The binder covered a patch of Nosema thioredoxin around its Cys-Gly-Pro-Cys motif, where prolines and hydrophobic side chains lay among scattered charges and exposed loop backbone.

Target sequence: MPLTVYKYAKKEQVEEKIKSLQTGAVIVFGIRPCGPCTVLESFINSWRPEISINLFELKAPEFEDMEDYRKKFDLKLFPTVSIVDKNMKIVETQIIPGGNKNVFINLVMKHKSLFE

Starting binder, a 94-residue helical miniprotein: NRILRLLRFIRYFFEQVAQFKSLEEYFRYQLDNLDDEERIIFIKATITETEEELEEIEELMESADEEERKELETSYDYLRYELRFFEKEYKKYQ

Folding the sequences together gives this model.
Amino acid sequence: MPLTVYKYAKKEQVEEKIKSLQTGAVIVFGIRPCGPCTVLESFINSWRPEISINLFELKAPEFEDMEDYRKKFDLKLFPTVSIVDKNMKIVETQIIPGGNKNVFINLVMKHKSLFE
Amino acid sequence: NRILRLLRFIRYFFEQVAQFKSLEEYFRYQLDNLDDEERIIFIKATITETEEELEEIEELMESADEEERKELETSYDYLRYELRFFEKEYKKYQ
Repeated sequence: MPLTVYKYAKKEQVEEKIKSLQTGAVIVFGIRPCGPCTVLESFINSWRPEISINLFELKAPEFEDMEDYRKKFDLKLFPTVSIVDKNMKIVETQIIPGGNKNVFINLVMKHKSLFE
Repeated sequence: NRILRLLRFIRYFFEQVAQFKSLEEYFRYQLDNLDDEERIIFIKATITETEEELEEIEELMESADEEERKELETSYDYLRYELRFFEKEYKKYQ
């Protein structure tokens, strides 16, 4: 089952893509510089989930709309991961301390029915 | 504007740290949740990114006004402290 990773600069591209996929999505929020963001990104690069997942890596400054999303997703620490449904409604958002892969996997797999 | 963009990202960093009693407590919070492989990735990435940011601050000082320069100097000092912290942590794995 493939993990598909999208890296867009604009929130409109993210929102249009999520709606077109007709499934839930995983959104990973990061900044630069941020060591723990890099830890999580390193894991994601090697991750082979048992189900198909569409994942959006949104990392400032390359992602240009982080100010808007900080408010929308109530982002307080980085990295933070949000699970959204096919209509981009927020299902759950968690800080991933240190970029810990187990916290990340548990969050995503808790909502695996959204990706079916 | 490169200076305003850099200061915005440093603001994100300070806002994160402000939730903790100190910069060291912030870094311990992040590191304590990691195994040794993850810690090495974290430490090496942080050192590299911090060195790159310090270099960019030095370049931006040339065009900064007095107010901007004070903010850049504050950020430079914090990044130097961060660099020293992570260089010490890296020694644990050598």

All complexes were modeled, and every binding outcome was predicted rather than measured. Each mutant was compared with the parent sequence, the best design up to that point.

The first mutant combined Tyr12Lys, Glu49Leu and Glu53Phe. On helix 1, Tyr12 had rested against target Ile31, Met66, Glu67 and Arg70; on helix 3, Glu49 had hydrogen-bonded to target Cys34 and Thr38, and Glu53 had grazed Pro33. With these applied, binding was presumably much reduced. No reliable pose emerged, perhaps because a buried ring and polar bonds were removed together.

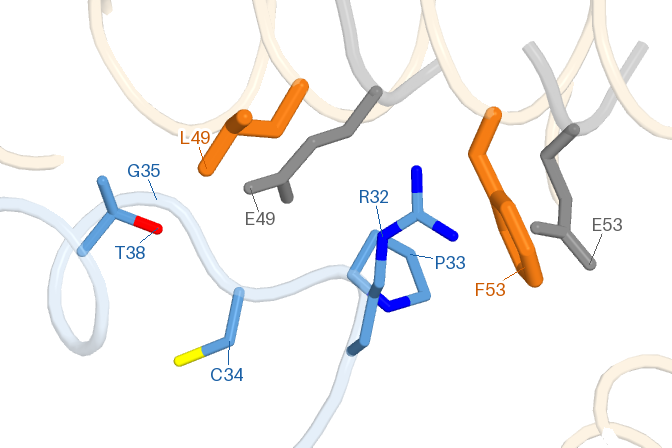
Glu49Leu and Glu53Phe near target Pro33, Cys34 and Thr38, with old side chains gray, new ones orange and target residues blue. Dashes in these pictures mark polar contacts in a single prediction; some don't hold up in repeat predictions, and the text doesn't count them.

Next came Arg8Tyr, Tyr29Phe and Phe42Val. Arg8 had touched target Glu67, Tyr29 (helix 2) had met Leu77 and Pro97, and Phe42 had covered Gly35, Pro36 and Val39. After these mutations, the binder likely bound far tighter, and this became the parent sequence. Tyr8 hydrogen-bonded to target Glu67, Phe29 additionally reached Ile95, and Val42 retained Pro36 and Val39. Closer hydrophobic fit may have helped, though no mutation was isolated.

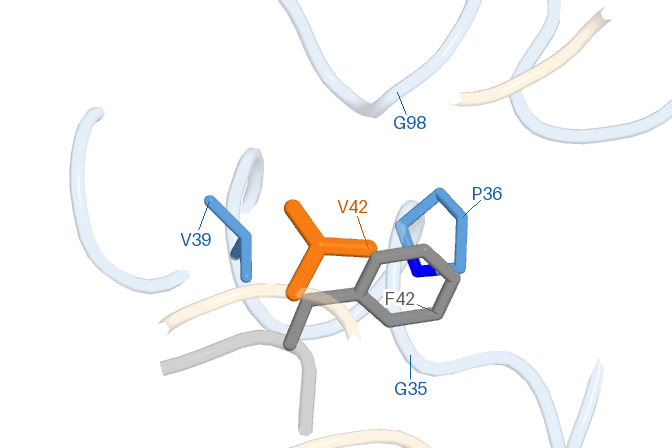
Phe42Val beside target Gly35, Pro36 and Val39.

Phe20Ala, Gln30His and Leu79Phe followed. Loop residue Phe20 had leaned on target Leu77, Gln30 had touched Pro36 and bonded to the Phe78 and Gly98 backbone, and Leu79 had brushed Pro33. Under these mutations, predicted affinity moved sharply downward. His30 retained target Pro36 and Gly98, and Phe79 met Pro33, but Ala20 touched nothing steadily. Uncovering target Leu77 was one plausible cost.

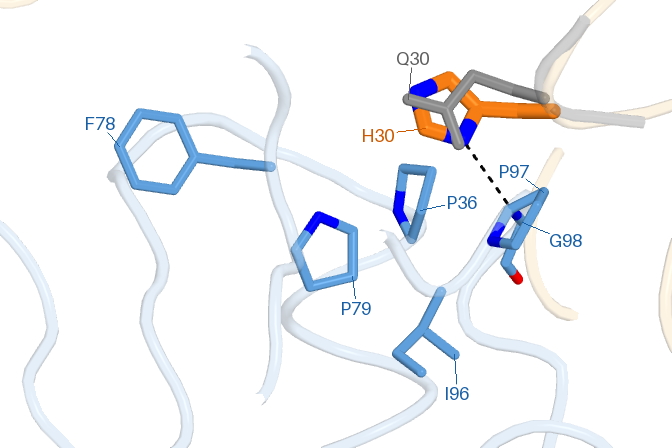
Gln30His beside target Pro36, Phe78 and Gly98.

Phe13Tyr, Glu15Leu and Glu49Asp altered a contact with target Pro33, a salt bridge with Arg70, and bonds to Cys34, Thr38 and Lys59, respectively. If these were made, the model suggested, binding would be essentially untouched. Tyr13 grazed target Ile31, Leu15 lost contact, and Asp49 held only Thr38, so both salt bridges seemed dispensable.

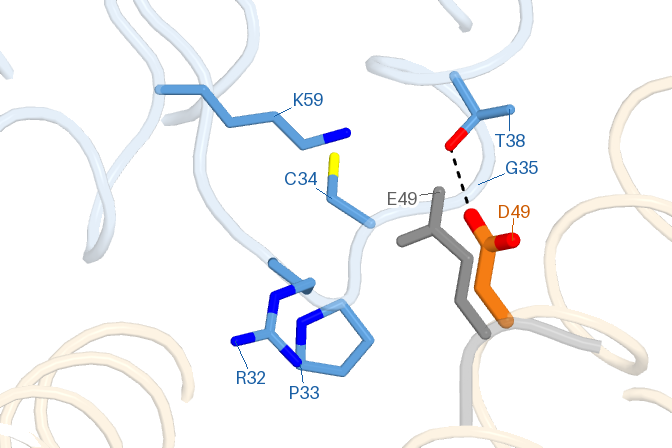
Glu49Asp near target Cys34, Thr38 and Lys59.

Another mutant carried Gln19Asp, Gln30Ser and Leu34Thr. Gln19 had bonded to the target's Lys76 backbone, Gln30 had bridged Phe78 and Gly98, and Leu34 had touched Gly98 and Asn100. Given these mutations, the variant was expected to fall far short of the parent sequence. Asp19 lost contact, Thr34 kept only target Gly98, Ser30 just brushed Pro36, and the pose shifted. Serine was probably too short to anchor this spot.

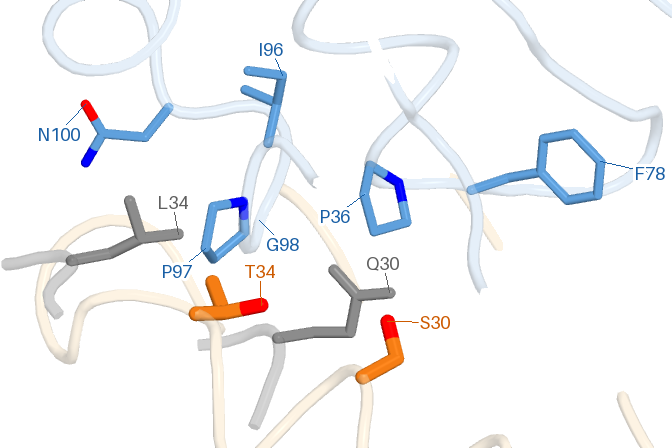
Gln30Ser and Leu34Thr near target Pro36, Gly98 and Asn100.

Phe29Gly and Gln30Gly removed neighboring side chains that had engaged target Leu77, Ile95 and Pro97, and Pro36, Phe78 and Gly98, respectively. Here is what that did in the model: it greatly lowered affinity. The binder shifted, and the pair kept only a glancing contact with target Asn100 and a backbone bond to Gly98. Glycines offer little packing and may also have loosened helix 2.

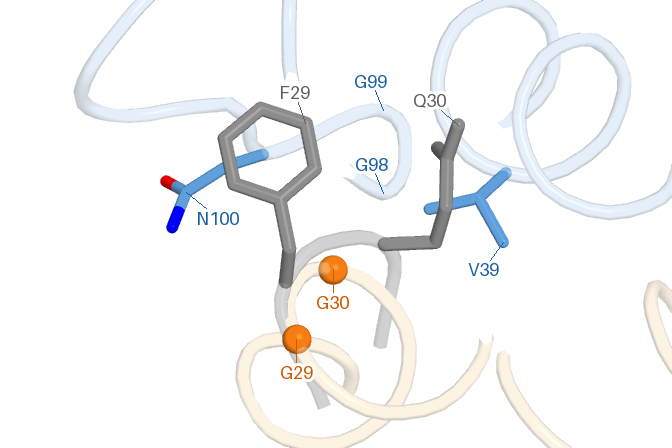
Phe29Gly and Gln30Gly near target Gly98 and Asn100, with the old binder laid onto the new pose.

Arg5Leu, Phe9Ile and Gln19His all lay on helix 1. Arg5 and Gln19 had bonded to the backbone of target Pro61 and Lys76, while Phe9 had covered Ala60 and Pro61. With these applied, binding was presumably much weaker. Leu5 and His19 touched their partners without hydrogen bonds, and Ile9 kept only target Ala60. Helix 1 may have seated less well, as Tyr12 also lost a bond to target Glu67.

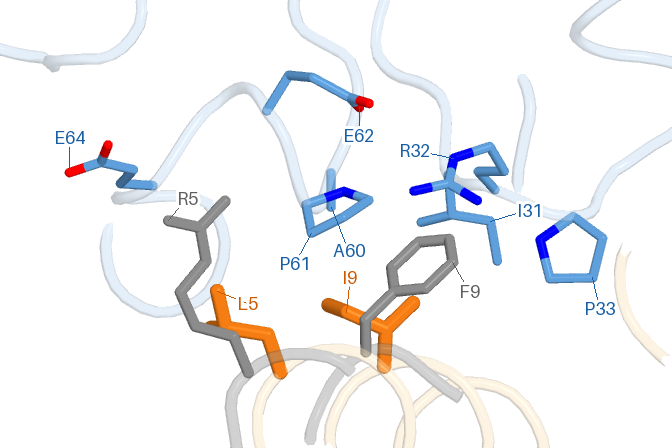
Phe9Ile and Arg5Leu beside target Ala60 and Pro61.

Tyr8Val, Leu34Met and Glu49Arg replaced residues that had engaged target Glu67, Gly98 and Asn100, and the stretch from Pro33 to Thr38, respectively. Afterward, the binder likely bound as before. In a shifted pose, Val8 grazed target Ala60 and Pro61, Arg49 touched only Pro33, and Met34 spread across Pro36, Val39 and Gly98. That added packing may have offset the lost hydrogen bonds.

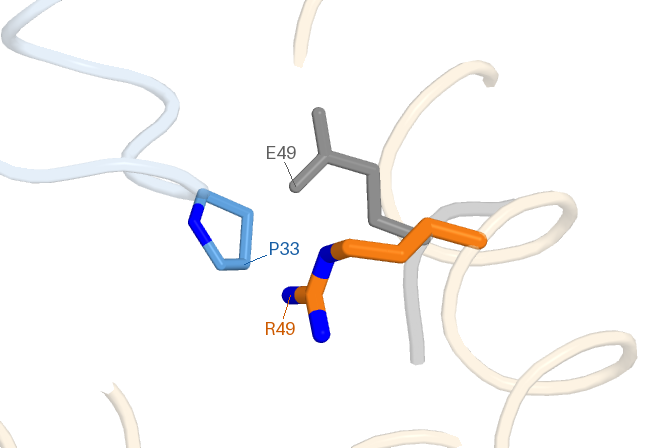
Glu49Arg beside target Pro33, with the old binder laid onto the new pose.

Thr46Ser and Glu82Met came next. Thr46 had skimmed target Gly35 and Pro36, and Glu82, on helix 4, had no steady partner. Under these mutations, computed affinity moved upward, and both were carried forward. Their own contacts were unchanged and did not explain the gain, although binder Phe13 now reached target Ile31.

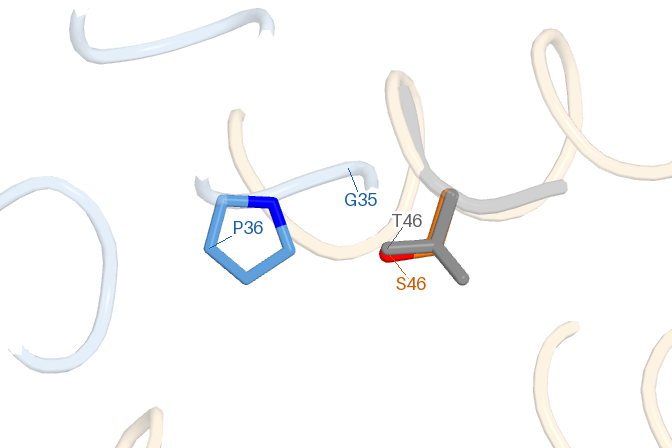
Thr46Ser beside target Gly35 and Pro36.

Phe9Val, Tyr12Leu and Gln30His were then combined. Phe9 had covered target Ala60 and Pro61, Tyr12 had met Ile31 and Arg70, and Gln30 had engaged Pro36, Phe78 and Gly98. If these were made, binding would probably be improved, so they entered the parent sequence. Val9 added target Ile31 and Arg32, Leu12 touched Arg70 and Phe78, and His30 held Pro36 and Gly98. Smaller side chains perhaps let helix 1 settle closer. Since His30 had also appeared in a much poorer mutant, its effect apparently depended on the accompanying mutations.

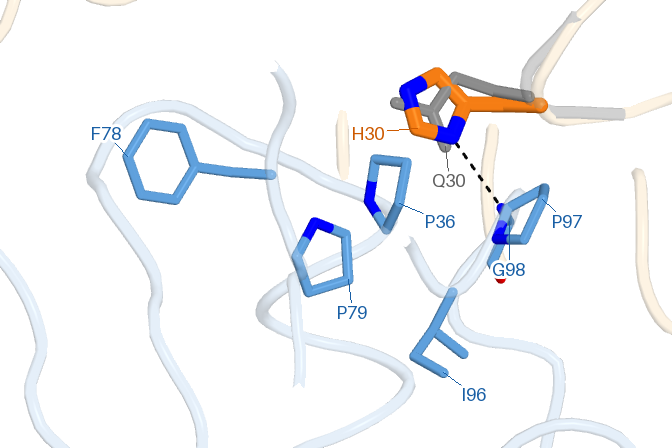
Gln30His near target Pro36, Phe78 and Gly98.

In the mutant with Arg5Lys, Glu53Gly and Leu60Val, Arg5 and Glu53 had formed salt bridges with target Glu64 and Arg32, while Leu60 had no steady partner. Given these mutations, the variant was expected to equal the parent sequence. Lys5 preserved its bridge, whereas Gly53 and Val60 made no lasting contact, suggesting that Glu53 contributed little.

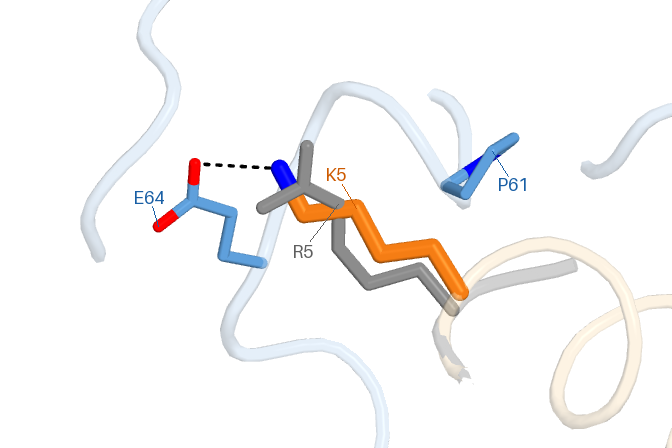
Arg5Lys beside target Pro61 and Glu64.

Arg5Asn, Val9Phe and Glu49His affected the bridge to target Glu64, the contacts with Ile31, Arg32, Ala60 and Pro61, and the bonds to Cys34 and Thr38, respectively. Their predicted effect was to lower affinity greatly. Asn5 lost contact, His49 kept only target Pro33, and Phe9 no longer reached Ile31 or Arg32. The ring may have lifted helix 1, since binder Tyr8 and Phe13 lost contacts too.

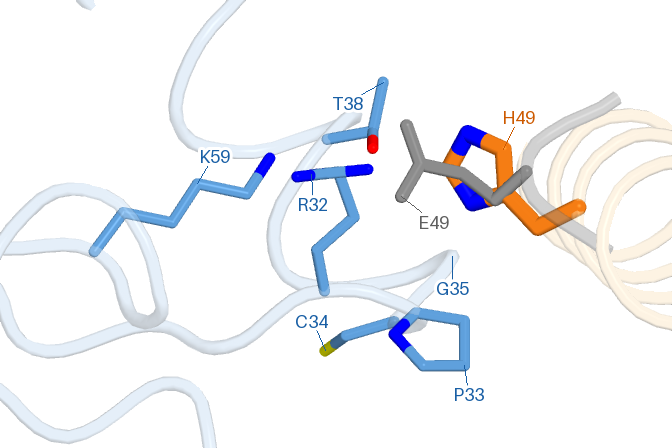
Glu49His near target Pro33, Cys34 and Thr38.

Leu6Val, Glu53Gly and Phe86Gln followed; of the old residues, only Glu53 had steady partners, target Arg32 and Pro33. With these applied, binding was presumably maintained. None of the replacements held the target, so Glu53 again looked expendable, perhaps because binder Glu56 could also pair with target Arg32.

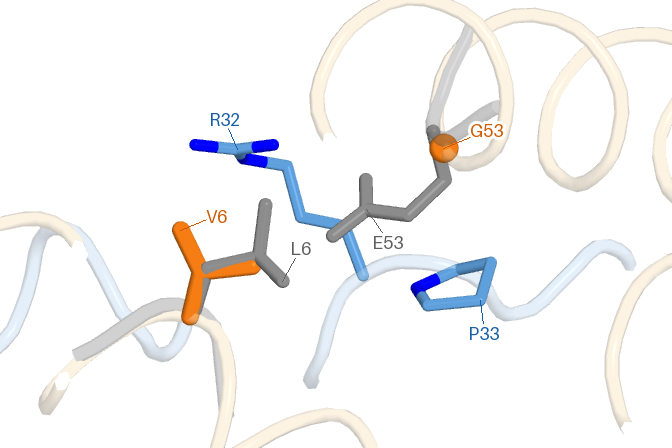
Glu53Gly and Leu6Val, with target Arg32 and Pro33.

Gln19Met and Phe29Met replaced a hydrogen bond to target Lys76 and a ring lying across Leu77, Ile95 and Pro97. After these mutations, the binder likely bound about as tightly. Met19 touched target Lys76 and Leu77, and Met29 kept Leu77 and Pro97. Flexible hydrophobic chains seemed adequate substitutes.

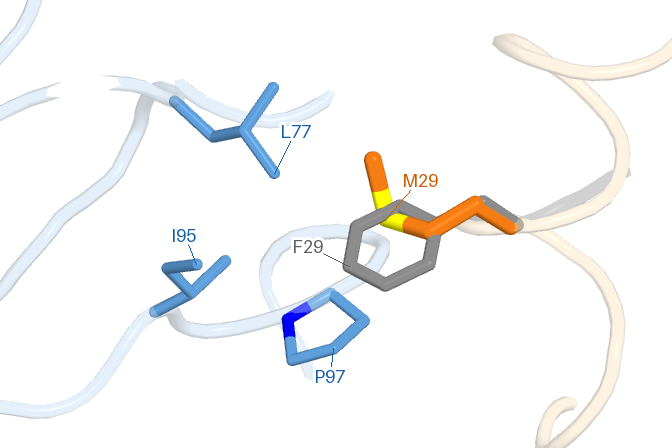
Phe29Met beside target Leu77, Ile95 and Pro97.

Then came Glu15Asp, Gln19His and Ser63Thr. Glu15 had paired with target Arg70, Gln19 had bonded to Lys76, and Ser63 had no steady partner. Under these mutations, predicted affinity hardly moved. Asp15 kept the bridge, Thr63 stayed clear, and His19 rested on target Lys76 and Leu77. This suggested that the earlier His19 mutant had suffered mainly at positions 5 or 9, although its parent differed.

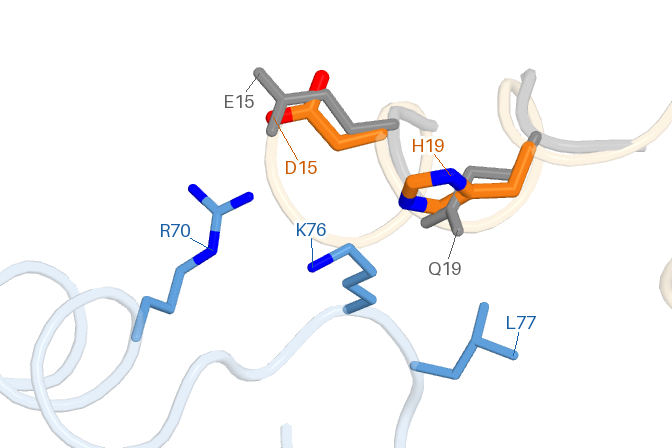
Gln19His and Glu15Asp near target Arg70, Lys76 and Leu77.

Gln19Thr, Phe29Val and Leu34Gln changed residues that had met target Lys76, the Leu77, Ile95 and Pro97 patch, and Asn100, respectively. If these were made, binding would probably stay much the same. Thr19 lost contact, Gln34 hydrogen-bonded to target Asn100, and Val29 only skimmed the patch. Binder Tyr26 and His30 now reached target Leu77, possibly compensating.

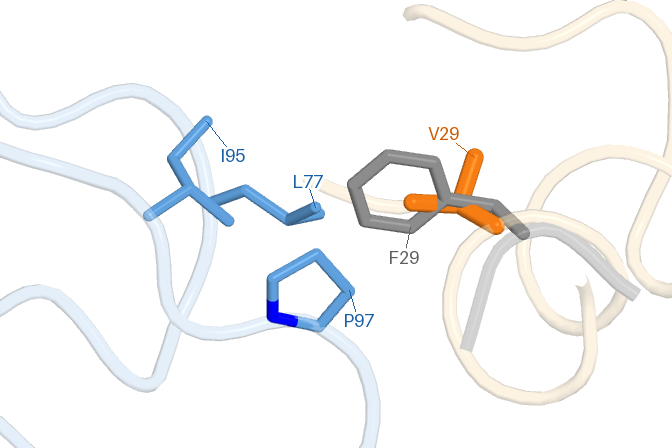
Phe29Val beside target Leu77, Ile95 and Pro97.

Phe29Ile, Asn33Ser and Glu56Trp altered that same hydrophobic contact, a light touch on target Asn100, and a salt bridge with Arg32. Given these mutations, the variant was expected to match the parent sequence. Ile29 made only faint contact, but Ser33 bonded to target Pro97 and Asn100, and Trp56 lay against Arg32 and Pro61. Gains and losses plausibly balanced.

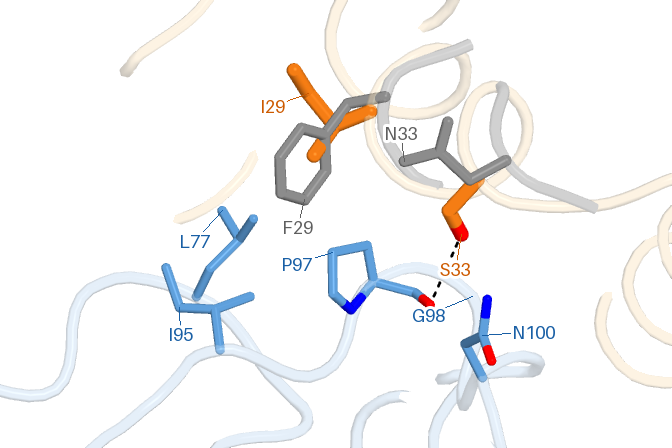
Phe29Ile and Asn33Ser near target Leu77, Pro97 and Asn100.

The best design thus carried Arg8Tyr, Phe9Val, Tyr12Leu, Tyr29Phe, Gln30His, Phe42Val, Thr46Ser and Glu82Met. It had a confidently modeled interface and was predicted to bind far better than the start.

Final sequence: NRILRLLYVIRLFFEQVAQFKSLEEYFRFHLDNLDDEERIIVIKASITETEEELEEIEELMESADEEERKELETSYDYLRYMLRFFEKEYKKYQ

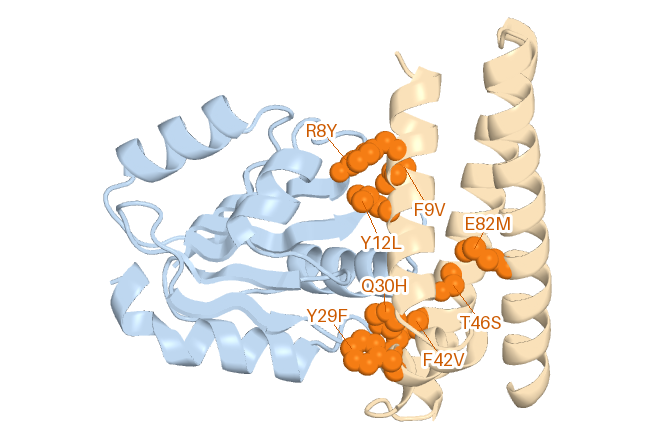
The final complex, with the target pale blue, the binder pale orange, and side chains that differ from the start as orange spheres.

Although mutations were always tested in groups, the predictions favored compact hydrophobic residues at binder positions 9, 12 and 42: valine against target Ile31, Ala60 and Pro61, leucine against Arg70 and Phe78, and valine against Pro36 and Val39. They favored keeping target Leu77 covered, with Phe20 and a hydrophobic residue at 29, and placing glutamine or histidine at 30 to bond with the Gly98 backbone. Tyr8 and Glu49 supplied hydrogen bonds to target Glu67 and Thr38, but could be replaced in some settings, as could the salt bridges from binder positions 15, 53 and 56. The features to avoid, each seen only in mutants predicted to bind much worse, were serine or glycine at 30, alanine at 20, lysine at 12, leucine or histidine at 49, and an uncharged residue at 5 paired with one larger than valine at 9.